# Tuning a minibinder against an MmcB-related protein

The target is a DNA repair protein MmcB-related protein from Alphaproteobacteria.

Target sequence: MNDIVDNGILGGSIPSPSLGGPQSDVAREICRGVVRLLAAHGLAAISEMPLPNGRRADVIGIAPDGGIWIVEIKSCLEDFRADHKWPEYREYSDRLFFAVLPVFPLDVLPGETGLIVADRYGGEILRPAPDHRLAAPRRKAMTLRIARASASRLSVLLDPTLPAAIGRDIFDV

Starting minibinder sequence: MSLREKVYKRVEEKMDKLGVSDEKRKEIFKRVDRILDFAPPGAPEEDLKHLIPLVSVIIRYIK

A model of the two together, with the target as the first chain:
């Protein structure tokens, strides 16, 4: 039995069952709170989206004006300390945040990102992210990428019998 | 007491202990309301224990 699918107005996250464990459960709970926080700020969100550089963004928010936020979830201190490539997310977002549980030691996180505290019930922006505006070609490409990923996931959610394309990342080609 | 009223009571108790100014109390309540407005409807009373750490971090960061 997978975790409960969230069917709210901002769209439910797809359950992520296969790599279970306490830290995977924590990341899922933070993700739920982050999506709610983004909704409160007027952003729609998509989770676990592949980027052109081979990384996978934990949460991407898209604002009404086309602003693109990436939120990277760190479930524990070791998770943060092992990640030396987080600056690469700046190439694909206007604003970059870390999101952590309330118990996380906030002072170890970089000062040049935004900071979100969240749990399964919600979240709050403790520190706003600097705005590093994407160049227009990169913004156009990312907007299209987000739209195609979102549409594909919605199609599969509505018709799980869709053939062959269901298991394939639309960005592999 | 409603979940919202219980959270407000805990928030006021923490702000009293920390000596939070009236101006910052308004800011803190605004943020707490945002969290509660988007919380799942009908959250069980046991979920209060999960909200308090989140709110406590907000209070200490803003105060």
């Amino acid at each position: 039995m997978n975790d409960i699918v969230d069917n709210g107005i901002l769209g439910g996250s797809i359950p992520s069952p296969s790599l279970g464990g306490p830290q995977s459960d924590v990341a899922r709970e933070i993700c739920r709170g982050v999506v709610r926080l983004l909704a409160a700020h007027g952003l729609a969100a998509i989770s676990e989206m592949p980027l052109p550089n081979g990384r996978r963004a934990d949460v991407i928010g898209i604002a009404p004006d086309g602003g693109i936020w990436i939120v990277e979830i760190k479930s524990c201190l070791e998770d943060f300390r092992a990640d030396h490539k987080w600056p690469e997310y700046r190439e694909y977002s206007d604003r970059l945040f870390f999101a952590v549980l309330p118990v996380f030691p906030l002072d170890v996180l970089p000062g040049e990102t935004g900071l979100i505290v969240a749990d399964r019930y919600g979240g709050e922006i403790l520190r706003p992210a600097p705005d590093h505006r994407l160049a227009a070609p990169r913004r156009k490409a990312m907007t299209l990428r987000i739209a195609r990923a979102s549409a594909s996931r919605l199609s599969v959610l509505l018709d799980p019998t869709l053939p062959a394309a269901i298991g394939r990342d639309i960005f592999d080609v | 007491m409603s979940l919202r009223e219980k959270v407000y009571k805990r928030v006021e108790e923490k702000m009293d202990k920390l000596g939070v100014s009236d101006e910052k109390r308004k800011e803190i309540f605004k943020r707490v309301d945002r969290i509660l407005d988007f919380a799942p409807p009908g959250a069980p009373e046991e979920d209060l224990k999960h909200l308090i750490p989140l709110v406590s971090v907000i209070i200490r960061y803003i105060k």

All the structures and binding effects described here are computed predictions, and none is a laboratory measurement.

## Step 1: F38->M, L54->I and Y61->E

Together, the binder mutations F38->M, L54->I and Y61->E leave predicted binding about the same. M38 keeps a backbone hydrogen bond to target R36, and I54 extends its contacts to target A118 and D119. Y61 lay against target L126, whereas E61 only grazes target L106. Gains and losses may cancel, and the starting design remains the baseline.

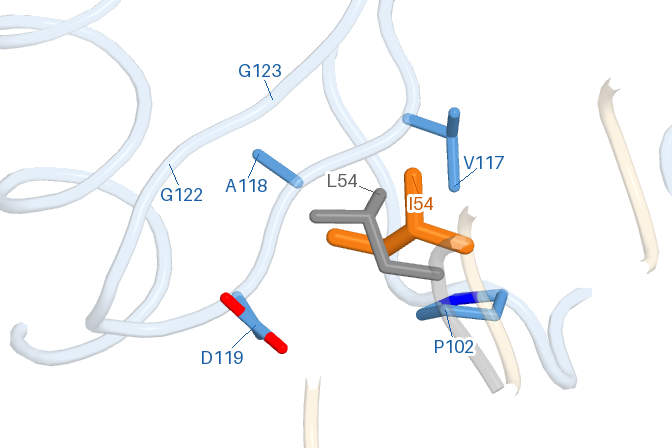
Binder L54->I, with the old side chain gray, the new one orange and target residues, including P102, V117, A118 and D119, blue. The close-ups each come from a single predicted structure, whose polar contacts are dashed; the text goes by what most predictions agree on, which may be fewer bonds.

## Step 2: L54->D

With L54->D, predicted binding is much weaker, and the mutation is dropped. L54, on the binder's third helix, rests against target P102 and V117. The mutant cannot be placed reliably, but a likely cause is the cost of burying a charged carboxylate against this nonpolar patch.

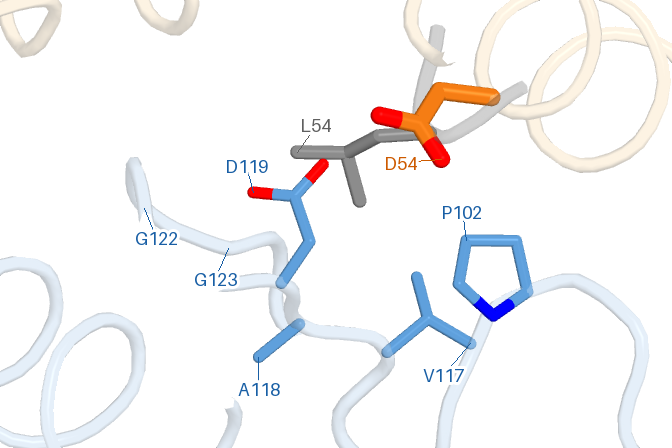
Binder L54->D near target P102, V117 and D119.

## Step 3: R34->L

R34->L makes predicted binding weaker. From the binder's second helix, arginine forms a salt bridge with target E124 and touches target A40 and H41. The mutant's position is uncertain, but leucine cannot pair with a negative charge, which plausibly explains the loss. R34 stays.

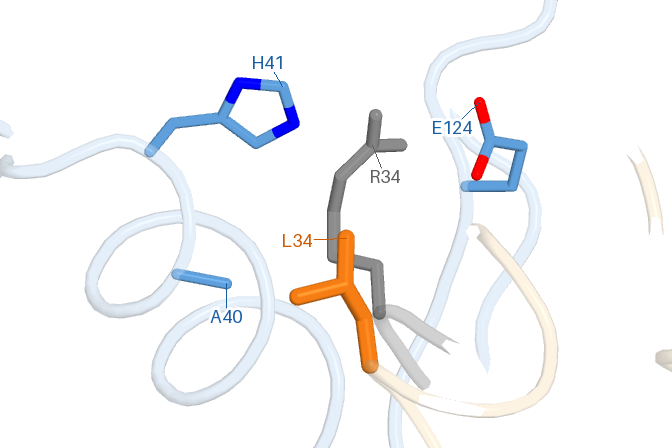
Binder R34->L alongside target A40, H41 and E124.

## Step 4: D47->E, L51->A and I58->E

Combining D47->E, L51->A and I58->E gives weaker predicted binding, so the baseline holds. There, binder D47 hydrogen-bonds to target Y121, L51 touches the same tyrosine, and I58 lies against target E124. A glutamate at 58 could repel E124, and alanine offers Y121 less surface. With simultaneous changes and no dependable structure, the blame cannot be assigned.

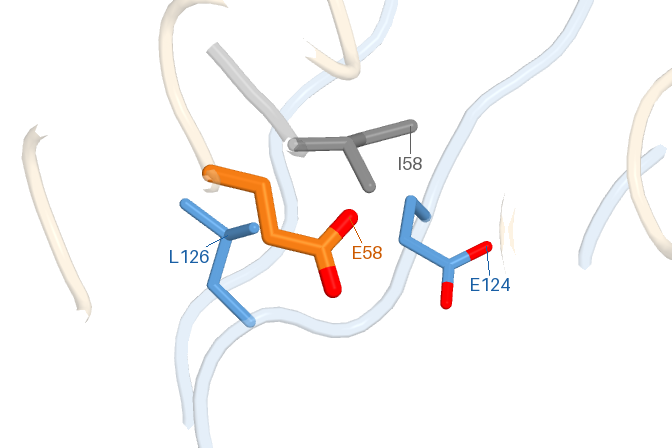
Binder I58->E with target E124 and L126.

## Step 5: L51->M

Predicted binding is essentially unchanged by L51->M. Methionine touches target Y121 just as leucine does, suggesting that either medium-sized nonpolar side chain serves here. The baseline keeps leucine.

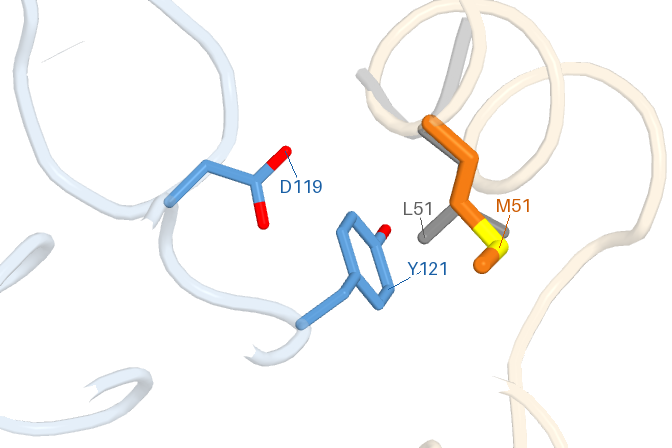
Binder L51->M near target D119 and Y121, with the old binder overlaid on the new pose.

## Step 6: I62->F

I62->F makes predicted binding much stronger and sets a new baseline. Near the end of the binder's third helix, isoleucine has no consistent contact with the target, while phenylalanine reaches target E124 and L126. The larger ring probably covers strand surface that was out of reach. Binder V57 also picks up target L126, though binder R31 loses its hydrogen bond to the backbone of target I125.

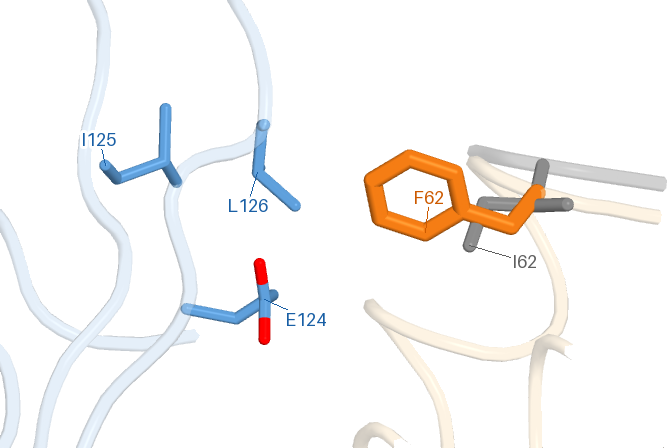
Binder I62->F beside target E124, I125 and L126.

## Step 7: F38->M

Tried alone, F38->M yields stronger predicted binding and is kept. Phenylalanine leaned on target R36; methionine makes a backbone hydrogen bond to that residue and contacts target L37 and G122. Binder R31 also regains its bond to target I125. A flexible chain may settle here more easily than a rigid ring. In step 1, the accompanying mutations or the absence of F62 may have hidden this benefit.

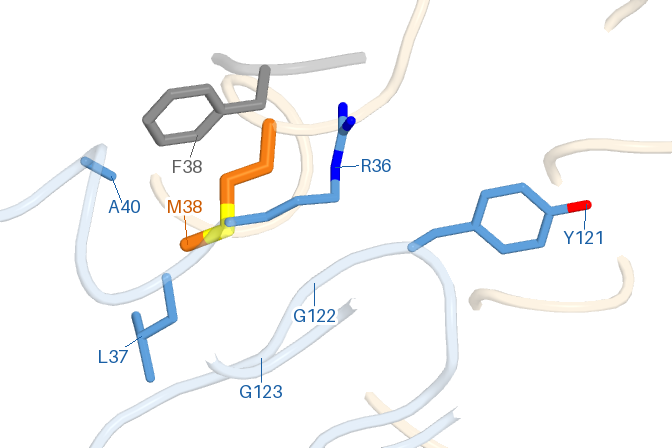
Binder F38->M among target R36, L37 and G122, with the old binder overlaid on the new pose.

## Step 8: F62->Y

After F62->Y, predicted binding is far weaker. Tyrosine preserves the contact with target L126 and even adds a hydrogen bond to its backbone, so the contacts do not explain the result. Perhaps taking the hydroxyl out of water costs more than the bond repays. F62 stays.

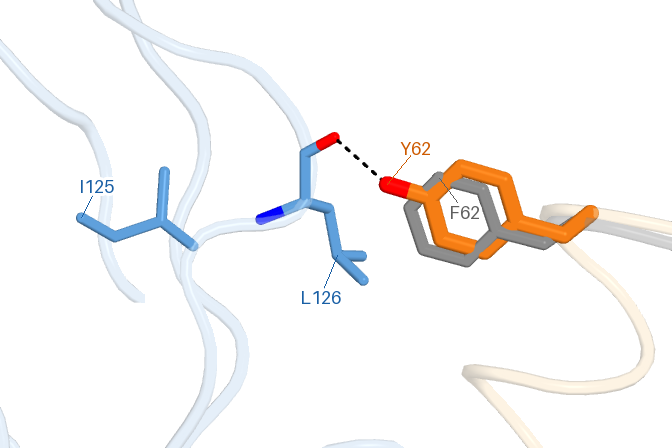
Binder F62->Y next to target I125 and L126.

## Step 9: L54->F

L54->F makes little difference to predicted binding. The ring retains target P102 and V117 and adds A118, D119 and G123, while binder Y61 gains a hydrogen bond to target R127. However, binder M38 loses its hold on target R36 and L37. Extra bulk seems to trade contacts in one place for contacts in another, and the baseline keeps L54.

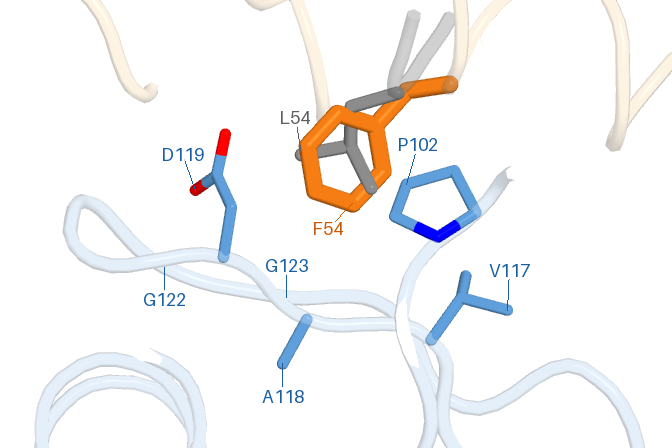
Binder L54->F with target P102, V117, A118, D119 and G123.

## Step 10: F62->L

Predicted binding becomes much weaker with F62->L, which is discarded. Leucine fails to maintain the ring's contact with target L126, and neighboring binder Y61 loses target L106. Like the original isoleucine, it is nonpolar but apparently too short for the job.

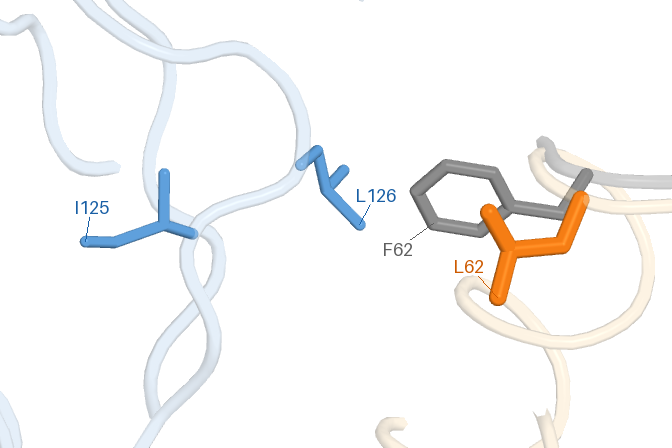
Binder F62->L near target I125 and L126.

## Step 11: H50->K, V57->E and F62->Y

H50->K, V57->E and F62->Y together leave predicted binding far weaker, and none is kept. In the baseline, binder H50 touches target Y121, V57 meets target P102 and V117, and F62 covers target L126. The mutant has no trustworthy docked position. F62->Y was already costly alone, and a charge at 57 may add to the damage, since it faces the same nonpolar patch as position 54.

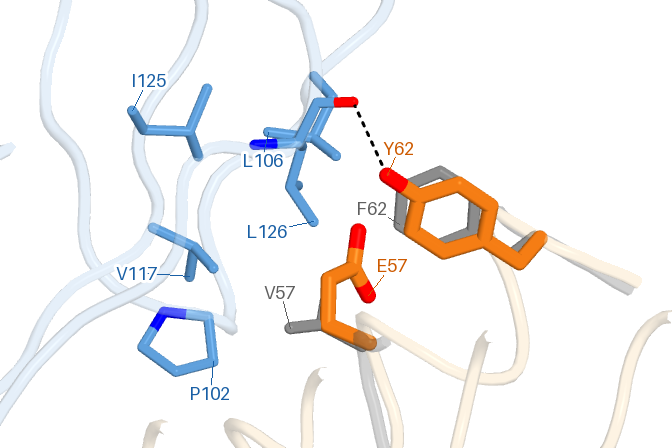
Binder V57->E and F62->Y with target P102, L106, V117 and L126.

## Step 12: R31->V

R31->V results in much weaker predicted binding. Valine still touches target E124 from the binder's second helix, but arginine's salt bridge to it is gone, along with the hydrogen bond to target I125. Mere contact with this acidic site appears a poor substitute for those polar interactions. The baseline is unchanged.

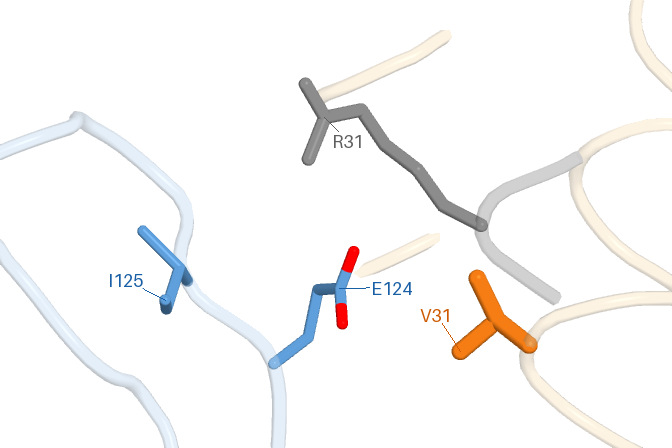
Binder R31->V beside target E124 and I125.

## Step 13: A39->T, A43->I and H50->R

With A39->T, A43->I and H50->R, predicted binding is stronger, and all three enter the baseline. Neither of the binder's loop alanines had a lasting target contact. T39 still has none, but I43 now reaches target Y121. R50 keeps histidine's contact with that tyrosine and adds a salt bridge to target D119. Both the nonpolar contact and the charge pairing could help, and this step cannot separate them.

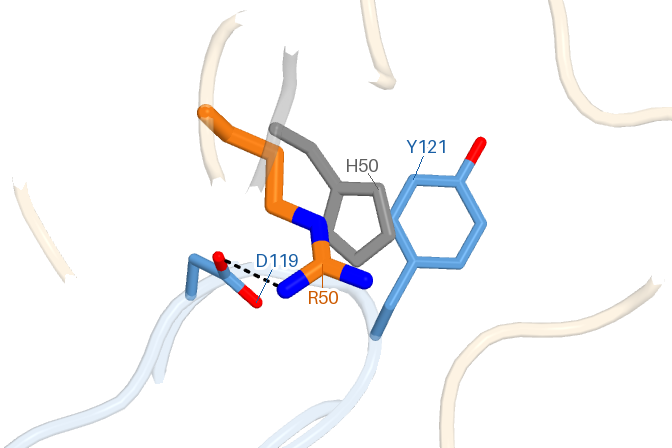
Binder H50->R with target D119 and Y121.

## Step 14: S2->T, R31->K and P53->L

The set S2->T, R31->K and P53->L produces stronger predicted binding and is carried forward. Binder position 2 remains off the interface. K31 loses the hydrogen bond to target I125 but preserves the salt bridge to target E124, suggesting that charge is what valine chiefly lacked.

L53 touches target P102 as proline did, and leucine generally suits a helix better. The binder also shifts, bringing its I35 against target G123 and its T39 against target Y121. No single mutation can be credited.

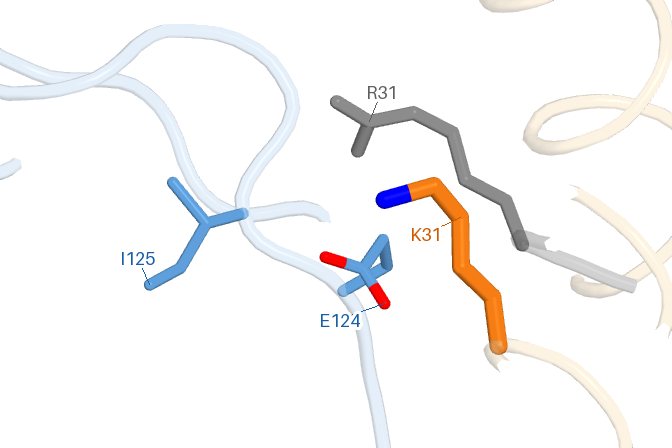
Binder R31->K near target E124 and I125.

## Step 15: R34->M, I43->Y and R50->A

R34->M, I43->Y and R50->A make predicted binding much weaker, so the baseline stands. M34 touches target A40 but gives up the salt bridge to target E124. R50 was by now pairing with target E29 and D119, whereas alanine merely brushes D119. Y43 maintains the contact with target Y121. The lost charge pairs are the likeliest cause, consistent with step 3.

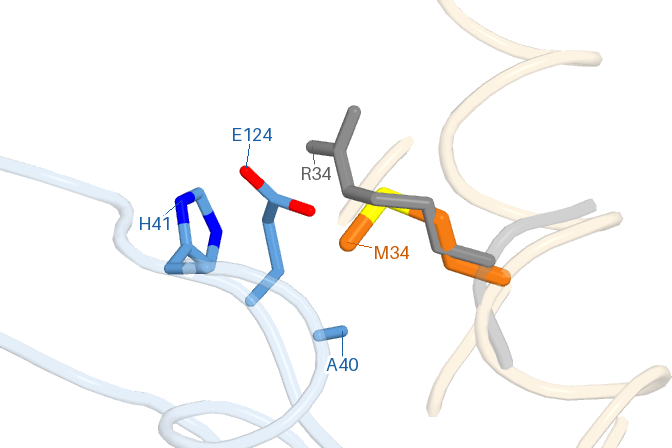
Binder R34->M alongside target A40, H41 and E124.

## Step 16: K31->N, R50->Y and L54->F

Under K31->N, R50->Y and L54->F, predicted binding is far weaker, and the mutations are set aside. The new contacts cannot be read with confidence. Since L54->F was neutral on an earlier baseline, suspicion falls on removing the positive charges that paired binder K31 with target E124 and binder R50 with target E29 and D119.

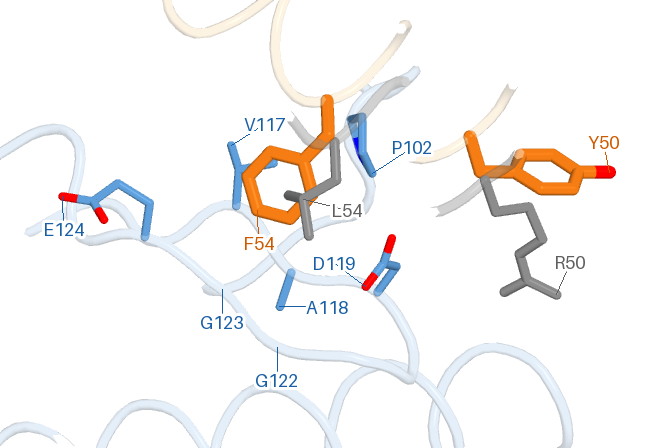
Binder L54->F and R50->Y with target P102, V117, D119 and E124.

## The resulting design

The best design is the one from step 14, with much stronger predicted binding than the start and a confidently modelled interface. It carries S2->T, R31->K, F38->M, A39->T, A43->I, H50->R, P53->L and I62->F.

Final sequence: MTLREKVYKRVEEKMDKLGVSDEKRKEIFKKVDRILDMTPPGIPEEDLKRLILLVSVIIRYFK

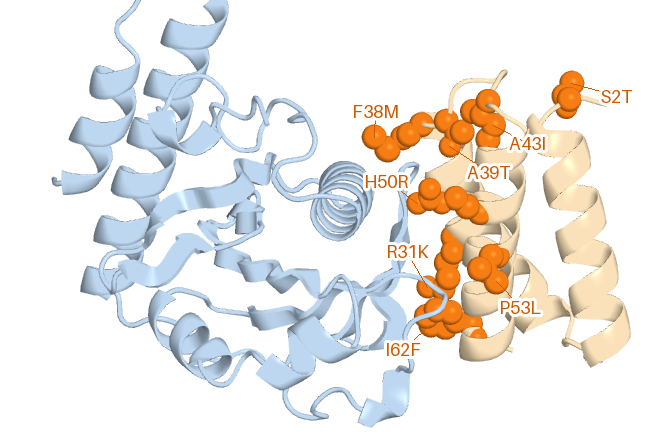
The whole final complex, with the target pale blue, the binder pale orange and side chains that differ from the start as orange spheres.

## What this target wants from a binder

The predictions favor positive charges facing the target's acidic residues: lysine or arginine at binder position 31 and arginine at 34 for target E124. Arginine at 50 appears to suit target E29 and D119, although that position only ever changed alongside others.

They also favor nonpolar side chains at binder positions 53, 54 and 57, over the patch formed by target P102 and V117, with some freedom of size at 54. Position 62 is more selective, preferring phenylalanine against target L126 by a wide margin. Methionine is favored over phenylalanine at 38, beside target R36, while binder T39, P40, I43 and D47 gather around target Y121.

By these predictions, the things to avoid are neutral replacements for the salt-bridging residues, isoleucine, leucine or tyrosine at 62, and acidic side chains on the binder's nonpolar face, most clearly at 54 and possibly at 57 and 58.